# An antibody against the flagellar protein FliT, one side chain at a time

Let's start with a phenylalanine. It sat on a helix of our target, the flagellar protein FliT from an unclassified Rheinheimera, with hydrophobic neighbours around it and a cluster of aspartates further along the helix. Our binder was an antibody Fv, numbered here sequentially along each chain.

The target sequence: MLADQQQLQQQICQFEALLAAEQYDEACKACVEIQQHLMLFQRQGNTADVADDIRALKSFFDVKIEELKKKLHQIQITVASLDQFRSNKVSEAYQKNIF

The starting design: VH: EVQLQQSGPELVQPGASVKISCKTSGYIFTLFRMHWVKQSHGKSLEWIGGIFPLSGKTSYKQSFKDKATLTVDKSSSTAYMELNSLTSEDSAVYYCATYNFQYWGQGTLVTVSA VL: DILLTQSPAILSVSPGERVSFSCRASQSVDIYLHWFQQRINGSPRLLIEYTSNLKSGIPSRFSGSGSGTDFTLTINSVESEDIADYYCQQSLESPYTFGSGTKLEIK

Structure prediction before any mutation:
Amino acid sequence: MLADQQQLQQQICQFEALLAAEQYDEACKACVEIQQHLMLFQRQGNTADVADDIRALKSFFDVKIEELKKKLHQIQITVASLDQFRSNKVSEAYQKNIF
Amino acid sequence: EVQLQQSGPELVQPGASVKISCKTSGYIFTLFRMHWVKQSHGKSLEWIGGIFPLSGKTSYKQSFKDKATLTVDKSSSTAYMELNSLTSEDSAVYYCATYNFQYWGQGTLVTVSA
Amino acid sequence: DILLTQSPAILSVSPGERVSFSCRASQSVDIYLHWFQQRINGSPRLLIEYTSNLKSGIPSRFSGSGSGTDFTLTINSVESEDIADYYCQQSLESPYTFGSGTKLEIK
Repeated sequence: MLADQQQLQQQICQFEALLAAEQYDEACKACVEIQQHLMLFQRQGNTADVADDIRALKSFFDVKIEELKKKLHQIQITVASLDQFRSNKVSEAYQKNIF
Repeated sequence: EVQLQQSGPELVQPGASVKISCKTSGYIFTLFRMHWVKQSHGKSLEWIGGIFPLSGKTSYKQSFKDKATLTVDKSSSTAYMELNSLTSEDSAVYYCATYNFQYWGQGTLVTVSA
Repeated sequence: DILLTQSPAILSVSPGERVSFSCRASQSVDIYLHWFQQRINGSPRLLIEYTSNLKSGIPSRFSGSGSGTDFTLTINSVESEDIADYYCQQSLESPYTFGSGTKLEIK
């Protein structure tokens, strides 16, 4: 199967749109799909230049996936902190009934 | 829509240098190799080399390794080719091309005269 | 370097005729052979990639065939807008190389 550079650009554009919409889980999935597509390029016996370019693209998306994982982890810490604060406040402070 | 807009024609003397720009829009500049191609008057097309903007990695046809230098500016989505030590043999139209040669600039005429 | 030899240098045909352009490689390029059209004062235009894949927006009267070392671009019924130079190009290995070109003229 020959590589489809137009399809690859469409996938990358979708990835960037997901990032702009802060849909980080979907952006991670899009990165994985892009990397799978890039593996097909490597198997087609392309020139040394194309092979180097594909390797650079894979490295770029590896870095992006790790950045997204870190961002998701930070969000989970923040949410957990907010839930703990709200839980404490609900259990202690907001009982209005005096009789 | 994809556009590659090259800098205008150059009239230069032998021994000088020239730097041709190729400003791009309508696609993701950093993720596709930019190629440069020479066309002497009445002659065929000759691949000079290419640069992958994401990595900055270049490759050149051997005859152009000491003649041409390819660079990019990612922030402006612009590719550059510098030609040094110009002679009359360098008089030609020079093209940038990307997206696996799907999109081409309009060409830049370089004329080297005594 | 892989040499691409195009023949003939000039094709002169009448409107509506079928015309074929020949490109021969000095060694096999597998399917990595592409065809370009260049009108006077214009930039090259990619017509066919990977031997036979017609690019979007290119008229269906254009077709490509061949493999290995011998490749053909065909126009089924030549129109006046087809007046141009035609080049083959290989992308199997660096440096990429172009053929010498064939000029299409209309009688």

Every structure and every change in binding that follows was computed, not measured. We compared each variant with the reference, meaning the best design up to that point.

## Heavy-chain Leu54→Lys

What Leu54→Lys did to predicted binding was weaken it severely. This CDR-H2 leucine had rested against the target's Ala56, Leu57 and Phe60, our opening phenylalanine. With lysine, the complex could not be modelled reliably. Presumably a charge was unwelcome on so greasy a surface, and we kept leucine.

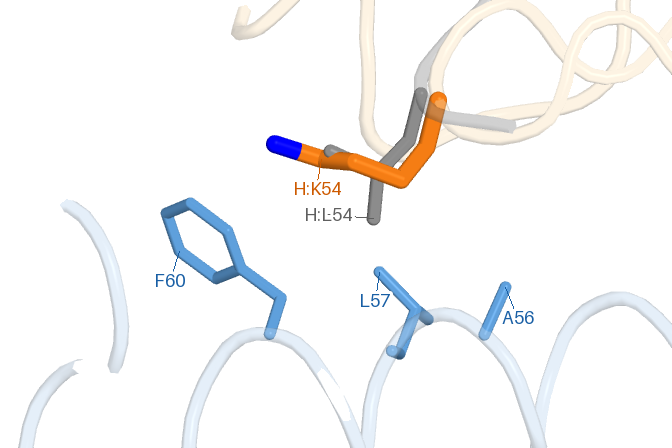
Heavy-chain Leu54→Lys beside target Ala56, Leu57 and Phe60, with the old side chain gray, the new one orange and target residues blue. Throughout, dashed lines are the polar contacts of just the one model drawn; the text follows the consensus of the predictions, so the two can differ.

## Heavy-chain Arg33→Ser

Our calculations indicated that Arg33→Ser strongly disfavored complex formation. The arginine, in CDR-H1, had lain against target Asp49 and formed a salt bridge with Asp53. No trustworthy pose emerged for serine, but it lacks both the reach and the charge for that pairing. Arginine stayed.

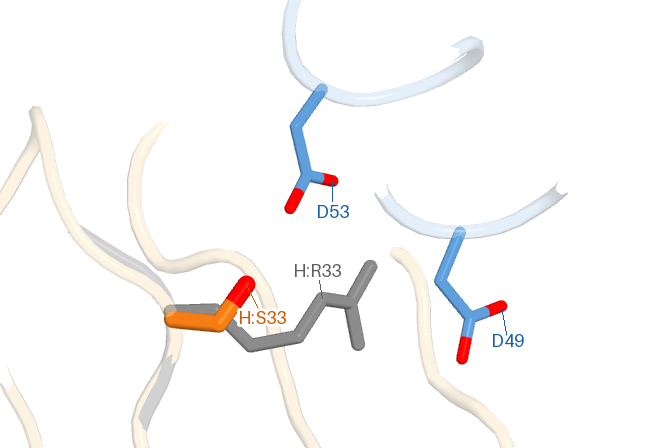
Heavy-chain Arg33→Ser, overlaid on the earlier pose, with target Asp49 and Asp53.

## Heavy-chain Arg33→His

We flagged Arg33→His as probably looser than the reference. Again the pose was uncertain, so we can only reason from chemistry. Histidine is shorter than arginine and mostly uncharged at neutral pH, likely a poor partner for the aspartates. We set it aside.

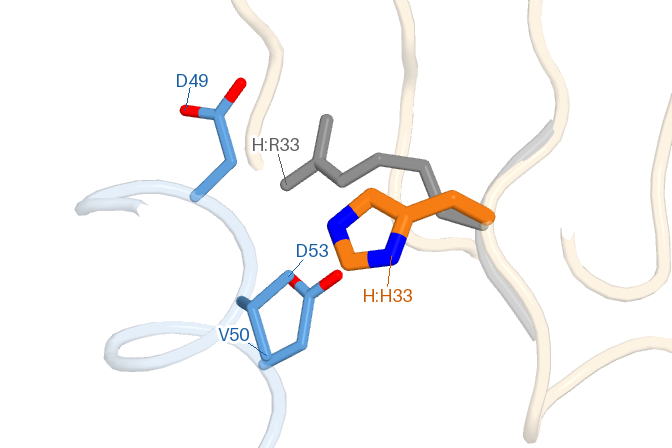
Heavy-chain Arg33→His, overlaid on the earlier pose, with target Asp49, Val50 and Asp53.

## Light-chain Ile31→Val

With Ile31→Val, the binder's predicted hold on the target was essentially unchanged. The CDR-L1 isoleucine had touched target Leu2, whereas the shorter valine made no consistent contact. That touch apparently counted for little, but with nothing gained, we retained isoleucine.

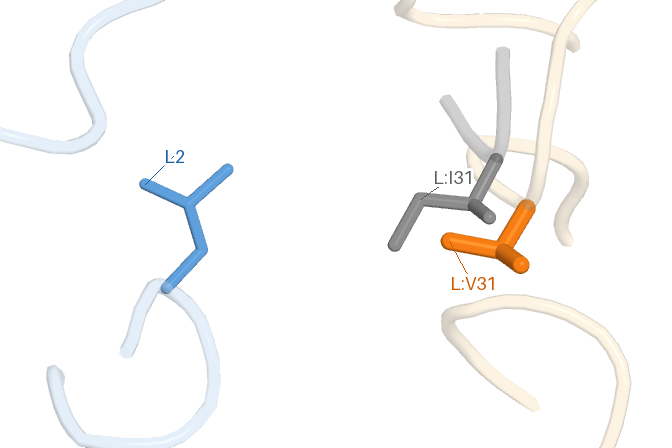
Heavy atoms of light-chain Ile31→Val near target Leu2.

## Heavy-chain Ile28→Thr

The modelled interaction of the Ile28→Thr variant gained strength over the reference. Isoleucine, in CDR-H1, had packed against target Ile12 and Cys13. Threonine gave up Cys13, kept Ile12, and hydrogen-bonded to Gln9 through both its side chain and its backbone. A hydroxyl beside a methyl seemed well suited to this boundary between polar and hydrophobic surface. This became our reference.

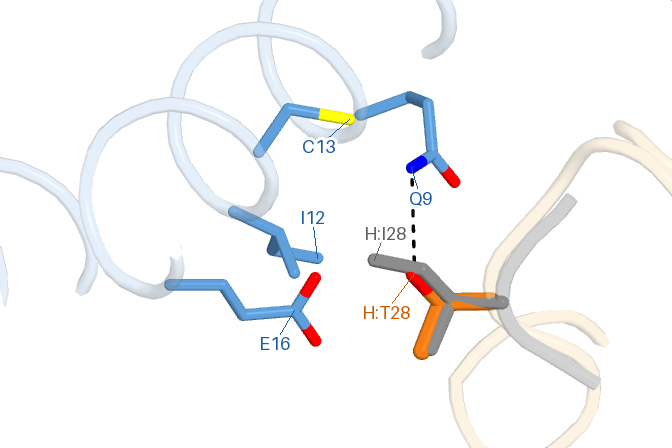
Heavy-chain Ile28→Thr with target Gln9, Ile12, Cys13 and Glu16.

## Heavy-chain Leu31→Phe

Our model estimated that Leu31→Phe boosted binding greatly. The CDR-H1 leucine had met target Ile12 and Leu57, and phenylalanine extended that packing to Phe60 and Phe61. Heavy-chain Arg33 also picked up a salt bridge with target Asp49. The larger ring plausibly filled the hydrophobic patch better, with aromatic partners to lean on. We carried it forward alongside Thr28.

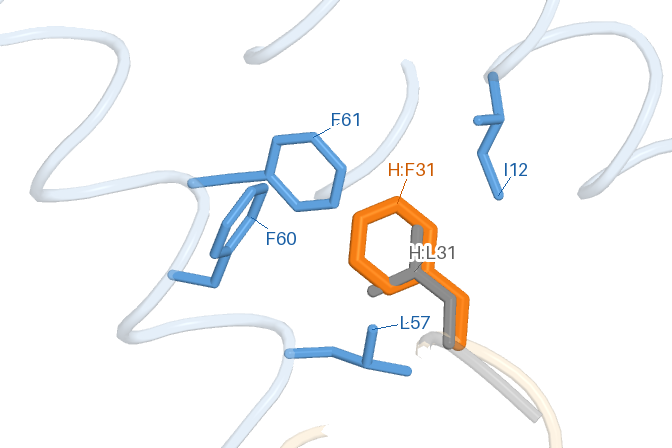
Heavy-chain Leu31→Phe among target Ile12, Leu57, Phe60 and Phe61.

## Light-chain Glu93→Leu

What Glu93→Leu did to computed binding was leave it much as it was. Either side chain at this CDR-L3 position only grazed target Thr47, which may be why removing a charge mattered so little. The salt bridge from heavy-chain Arg33 to target Asp49 disappeared without evident cost. We stayed with glutamate.

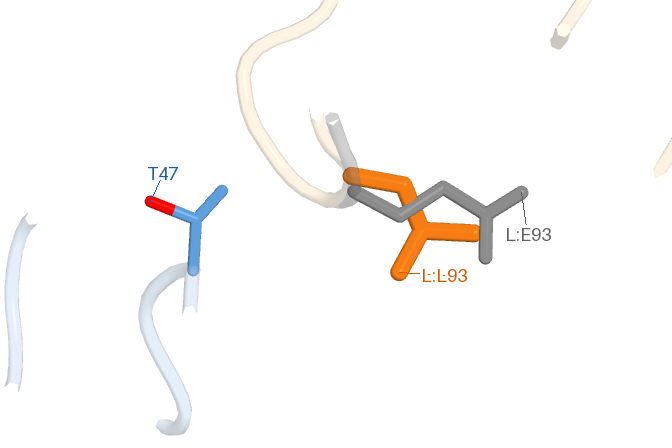
Light-chain Glu93→Leu near target Thr47.

## Heavy-chain Tyr99→Trp

Our calculations indicated that Tyr99→Trp favored complex formation. In the reference, this CDR-H3 tyrosine had packed on target Gln5 and Gln9 and hydrogen-bonded to the latter. Tryptophan lost the bond but covered Gln6 as well. Elsewhere, heavy-chain Asn100 eased off target Gln5, and light-chain Tyr50 left target Leu2.

Glutamines can lie flat against an aromatic ring, so the broader indole may have outweighed those losses. Trp99 joined the reference.

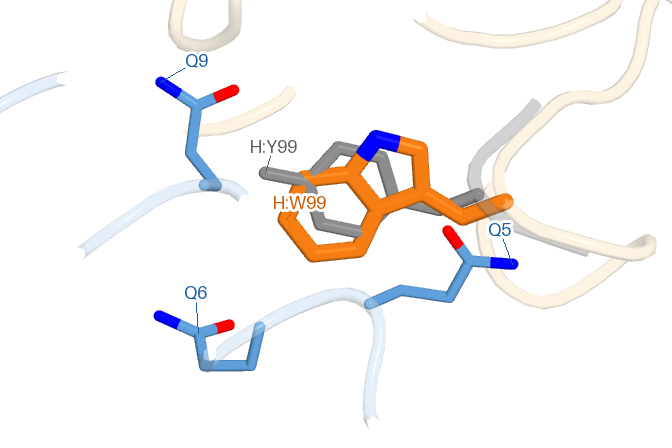
Heavy-chain Tyr99→Trp against target Gln5, Gln6 and Gln9.

## Heavy-chain Thr30→Ile

We flagged Thr30→Ile as probably indistinguishable from the reference. Although it sat in CDR-H1, neither residue engaged the target consistently, so the added hydrophobic surface seemingly had nothing to meet. Threonine remained.

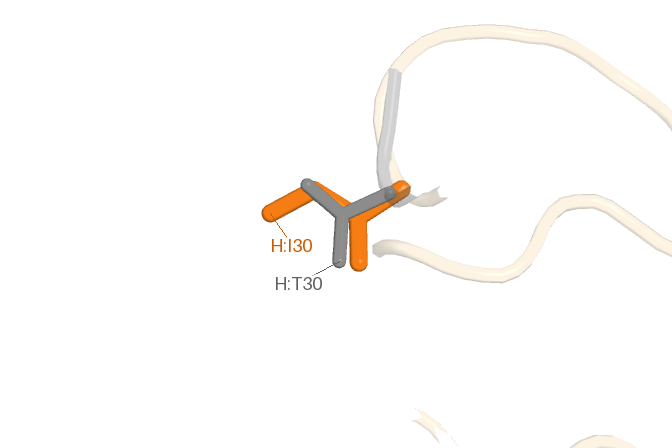
Heavy-chain Thr30→Ile, with no target residue close enough to draw.

## Light-chain Tyr96→Pro

With Tyr96→Pro, the binder's predicted hold loosened. The CDR-L3 tyrosine had leaned on target Thr47, and proline had no lasting contact. The heavy chain shifted too: Trp99 traded target Gln6 and Gln9 for Leu8 and Phe41, while Thr98 hydrogen-bonded to target Gln5. Losing the ring, constraining the backbone, or both could have been responsible. We kept tyrosine.

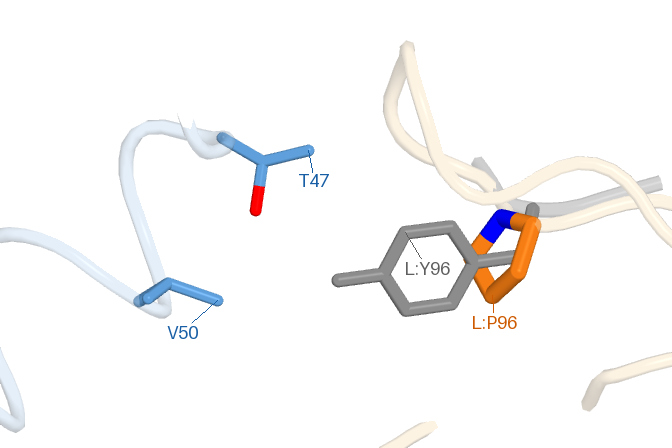
Light-chain Tyr96→Pro with target Thr47 and Val50.

## Heavy-chain Phe31→Leu

The modelled interaction of the Phe31→Leu variant lost strength against the reference. This time, leucine reached the same target residues as phenylalanine: Ile12, Leu57, Phe60 and Phe61. Around it on the heavy chain, Thr28 switched its side-chain hydrogen bond from target Gln9 to Glu16, Arg33 lost its packing on Asp49, and Trp99 exchanged Gln6 for Leu8 and Phe41.

So partners alone did not explain phenylalanine's advantage; how fully it filled the space may have mattered more. Having been favored in both directions, it stayed.

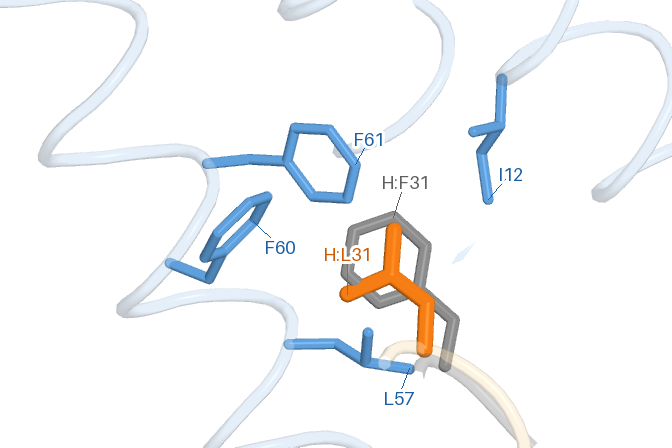
Heavy-chain Phe31→Leu among target Ile12, Leu57, Phe60 and Phe61.

## Heavy-chain Arg33→Tyr

Our model estimated that Arg33→Tyr diminished binding sharply. Tyrosine still lay against target Asp53, but the salt bridge and the Asp49 contact were gone. Heavy-chain Thr28 lost target Ile12 and Trp99 lost Gln6 and Gln9, although Thr98 gained a hydrogen bond to Gln5. Taken with serine and histidine, this suggested that the site wanted a positive charge, for which neither bulk nor polarity could substitute. We retained arginine.

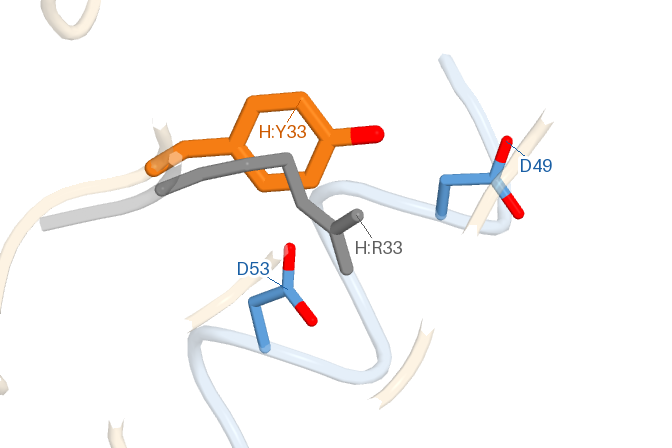
Heavy-chain Arg33→Tyr facing target Asp49 and Asp53.

## Light-chain Ser91→Ala

What Ser91→Ala did to expected binding was leave it about the same. The CDR-L3 serine had hydrogen-bonded to target Asn46 through its backbone, while alanine merely brushed Thr47. Neither that bond nor the hydroxyl appeared essential. The reference kept its serine.

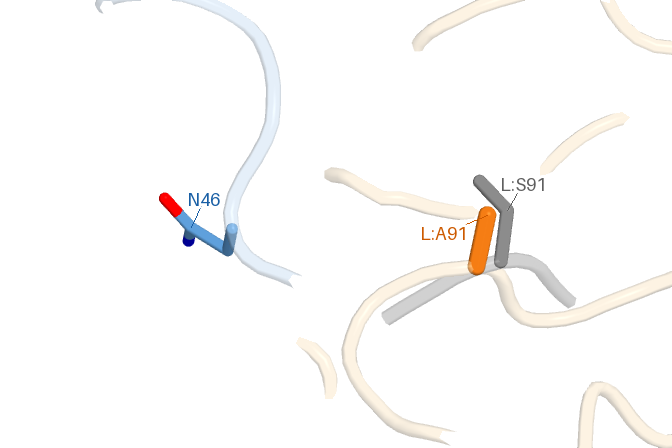
Light-chain Ser91→Ala beside target Asn46.

## Heavy-chain Tyr27→Lys

Our calculations indicated that Tyr27→Lys disfavored complex formation. The CDR-H1 tyrosine had packed on target Gln9, whereas lysine only skimmed Glu16, with no salt bridge. Heavy-chain Thr28 lost its backbone bond to target Gln9 and Phe31 lost Phe61, though light-chain Tyr50 regained Leu2. The ring may therefore have helped seat the whole loop, and we kept it.

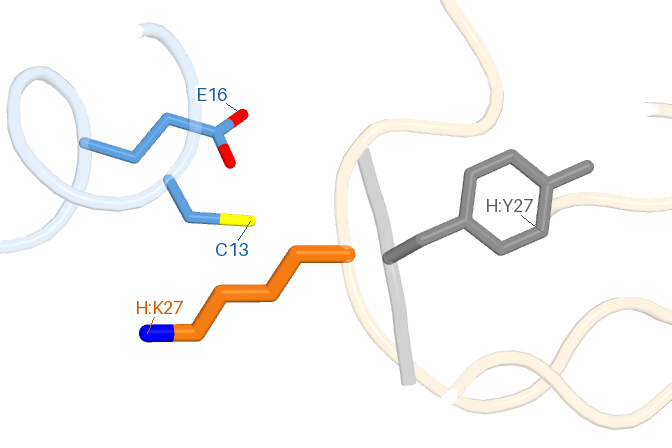
Heavy-chain Tyr27→Lys, with the earlier binder overlaid on the new pose, near target Cys13 and Glu16.

## Heavy-chain Phe32→Val

We flagged Phe32→Val as probably looser than the reference. This CDR-H1 phenylalanine had spanned target Gln5, Leu8, Gln9 and Ile12, while valine scarcely reached Gln5 and Gln9. Heavy-chain Phe31 lost target Phe61, Trp99 moved from Gln6 and Gln9 to Val50, and light-chain Tyr32 hydrogen-bonded to the backbone of target Gly45. Valine was hydrophobic but apparently too small to cover this helix face. Phenylalanine stayed.

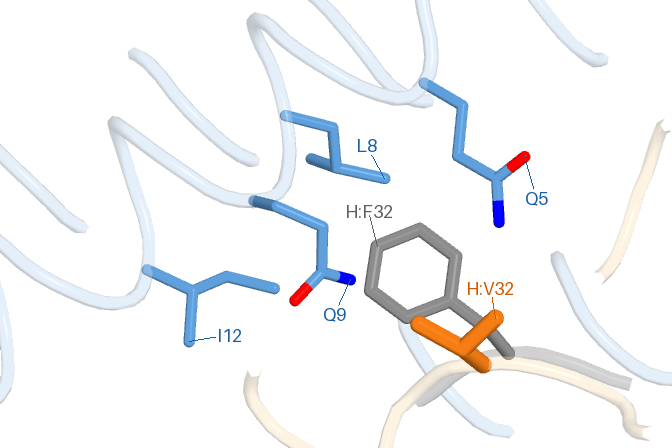
Heavy-chain Phe32→Val with target Gln5, Leu8, Gln9 and Ile12.

## Heavy-chain Asn100→Arg

With Asn100→Arg, the binder's computed hold loosened. The CDR-H3 asparagine had hardly touched target Gln5, yet arginine hydrogen-bonded to Gln44 and the backbone of Ala3. Heavy-chain Thr98 and Tyr103 also gained contact with target Gln5, but Trp99 left Gln6 and Gln9 for Phe41. The new bonds perhaps failed to repay that displacement and the cost of bringing a charge into the interface. We did not adopt it.

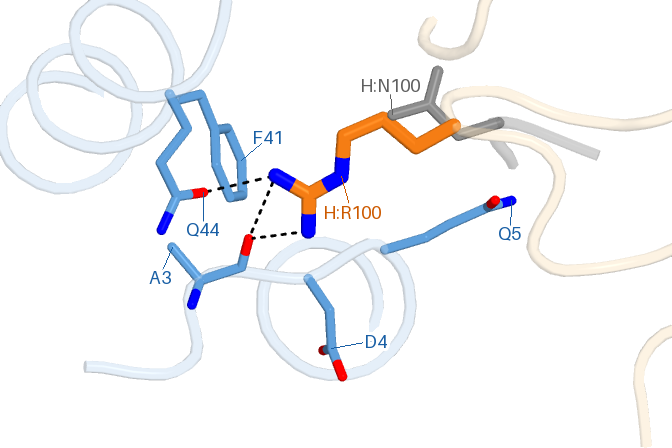
Heavy-chain Asn100→Arg with target Ala3, Asp4, Gln5, Phe41 and Gln44.

## Heavy-chain Asn100→Tyr

The modelled interaction of the Asn100→Tyr variant roughly kept the strength of the reference. Tyrosine exchanged the faint touch on target Gln5 for packing on Val50, to no clear benefit. Since a large ring was tolerated, size alone was unlikely to explain the arginine result. Asparagine remained.

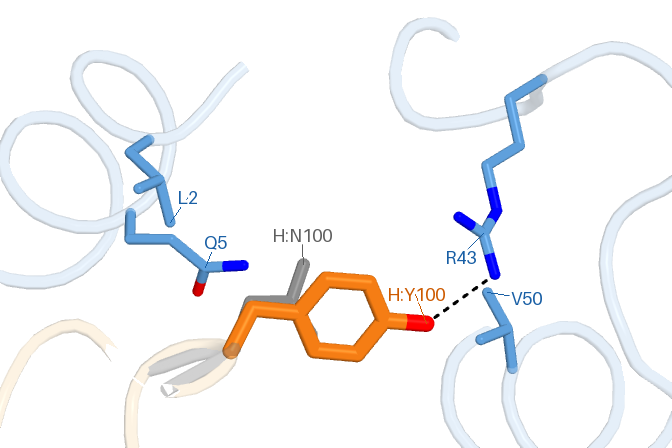
Heavy-chain Asn100→Tyr with target Leu2, Gln5, Arg43 and Val50.

## Where we ended up

The best design carried heavy-chain Ile28→Thr + Leu31→Phe + Tyr99→Trp. It was predicted to bind far better than the start, with a confidently modelled interface.

The final design: VH: EVQLQQSGPELVQPGASVKISCKTSGYTFTFFRMHWVKQSHGKSLEWIGGIFPLSGKTSYKQSFKDKATLTVDKSSSTAYMELNSLTSEDSAVYYCATWNFQYWGQGTLVTVSA VL: DILLTQSPAILSVSPGERVSFSCRASQSVDIYLHWFQQRINGSPRLLIEYTSNLKSGIPSRFSGSGSGTDFTLTINSVESEDIADYYCQQSLESPYTFGSGTKLEIK

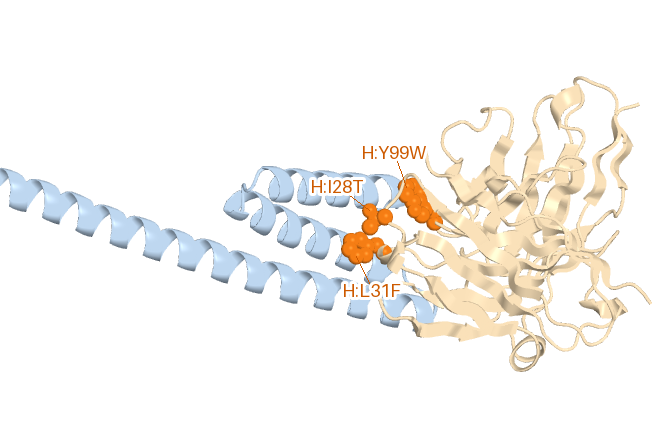
The whole final complex, with the target pale blue, the binder pale orange and side chains that differ from the start as orange spheres.

## What this target wanted

So what should you take home? The predictions favored an interface carried mainly by the heavy chain. On the target's hydrophobic patch of Ile12, Ala56, Leu57, Phe60 and Phe61, they favored heavy-chain Phe31 and Leu54. Along the glutamine-rich helix, they favored broad rings at heavy-chain 27, 32 and 99, with Thr28 hydrogen-bonding to target Gln9.

At the acidic cluster, they preferred heavy-chain Arg33, paired with target Asp53, to every alternative tried. Heavy-chain Phe52, Lys57 and Ser59 also met this region but went untested. On the light chain, Tyr96 against target Thr47 was worth keeping, while the replacements at 31, 91 and 93 made little predicted difference, as did the one at heavy-chain 30.

The predictions argued against putting charge on the hydrophobic patch, removing Arg33, or shrinking the contacting rings. They also disfavored arginine at heavy-chain 100, a reminder that new hydrogen bonds should be weighed against the packing lost around them.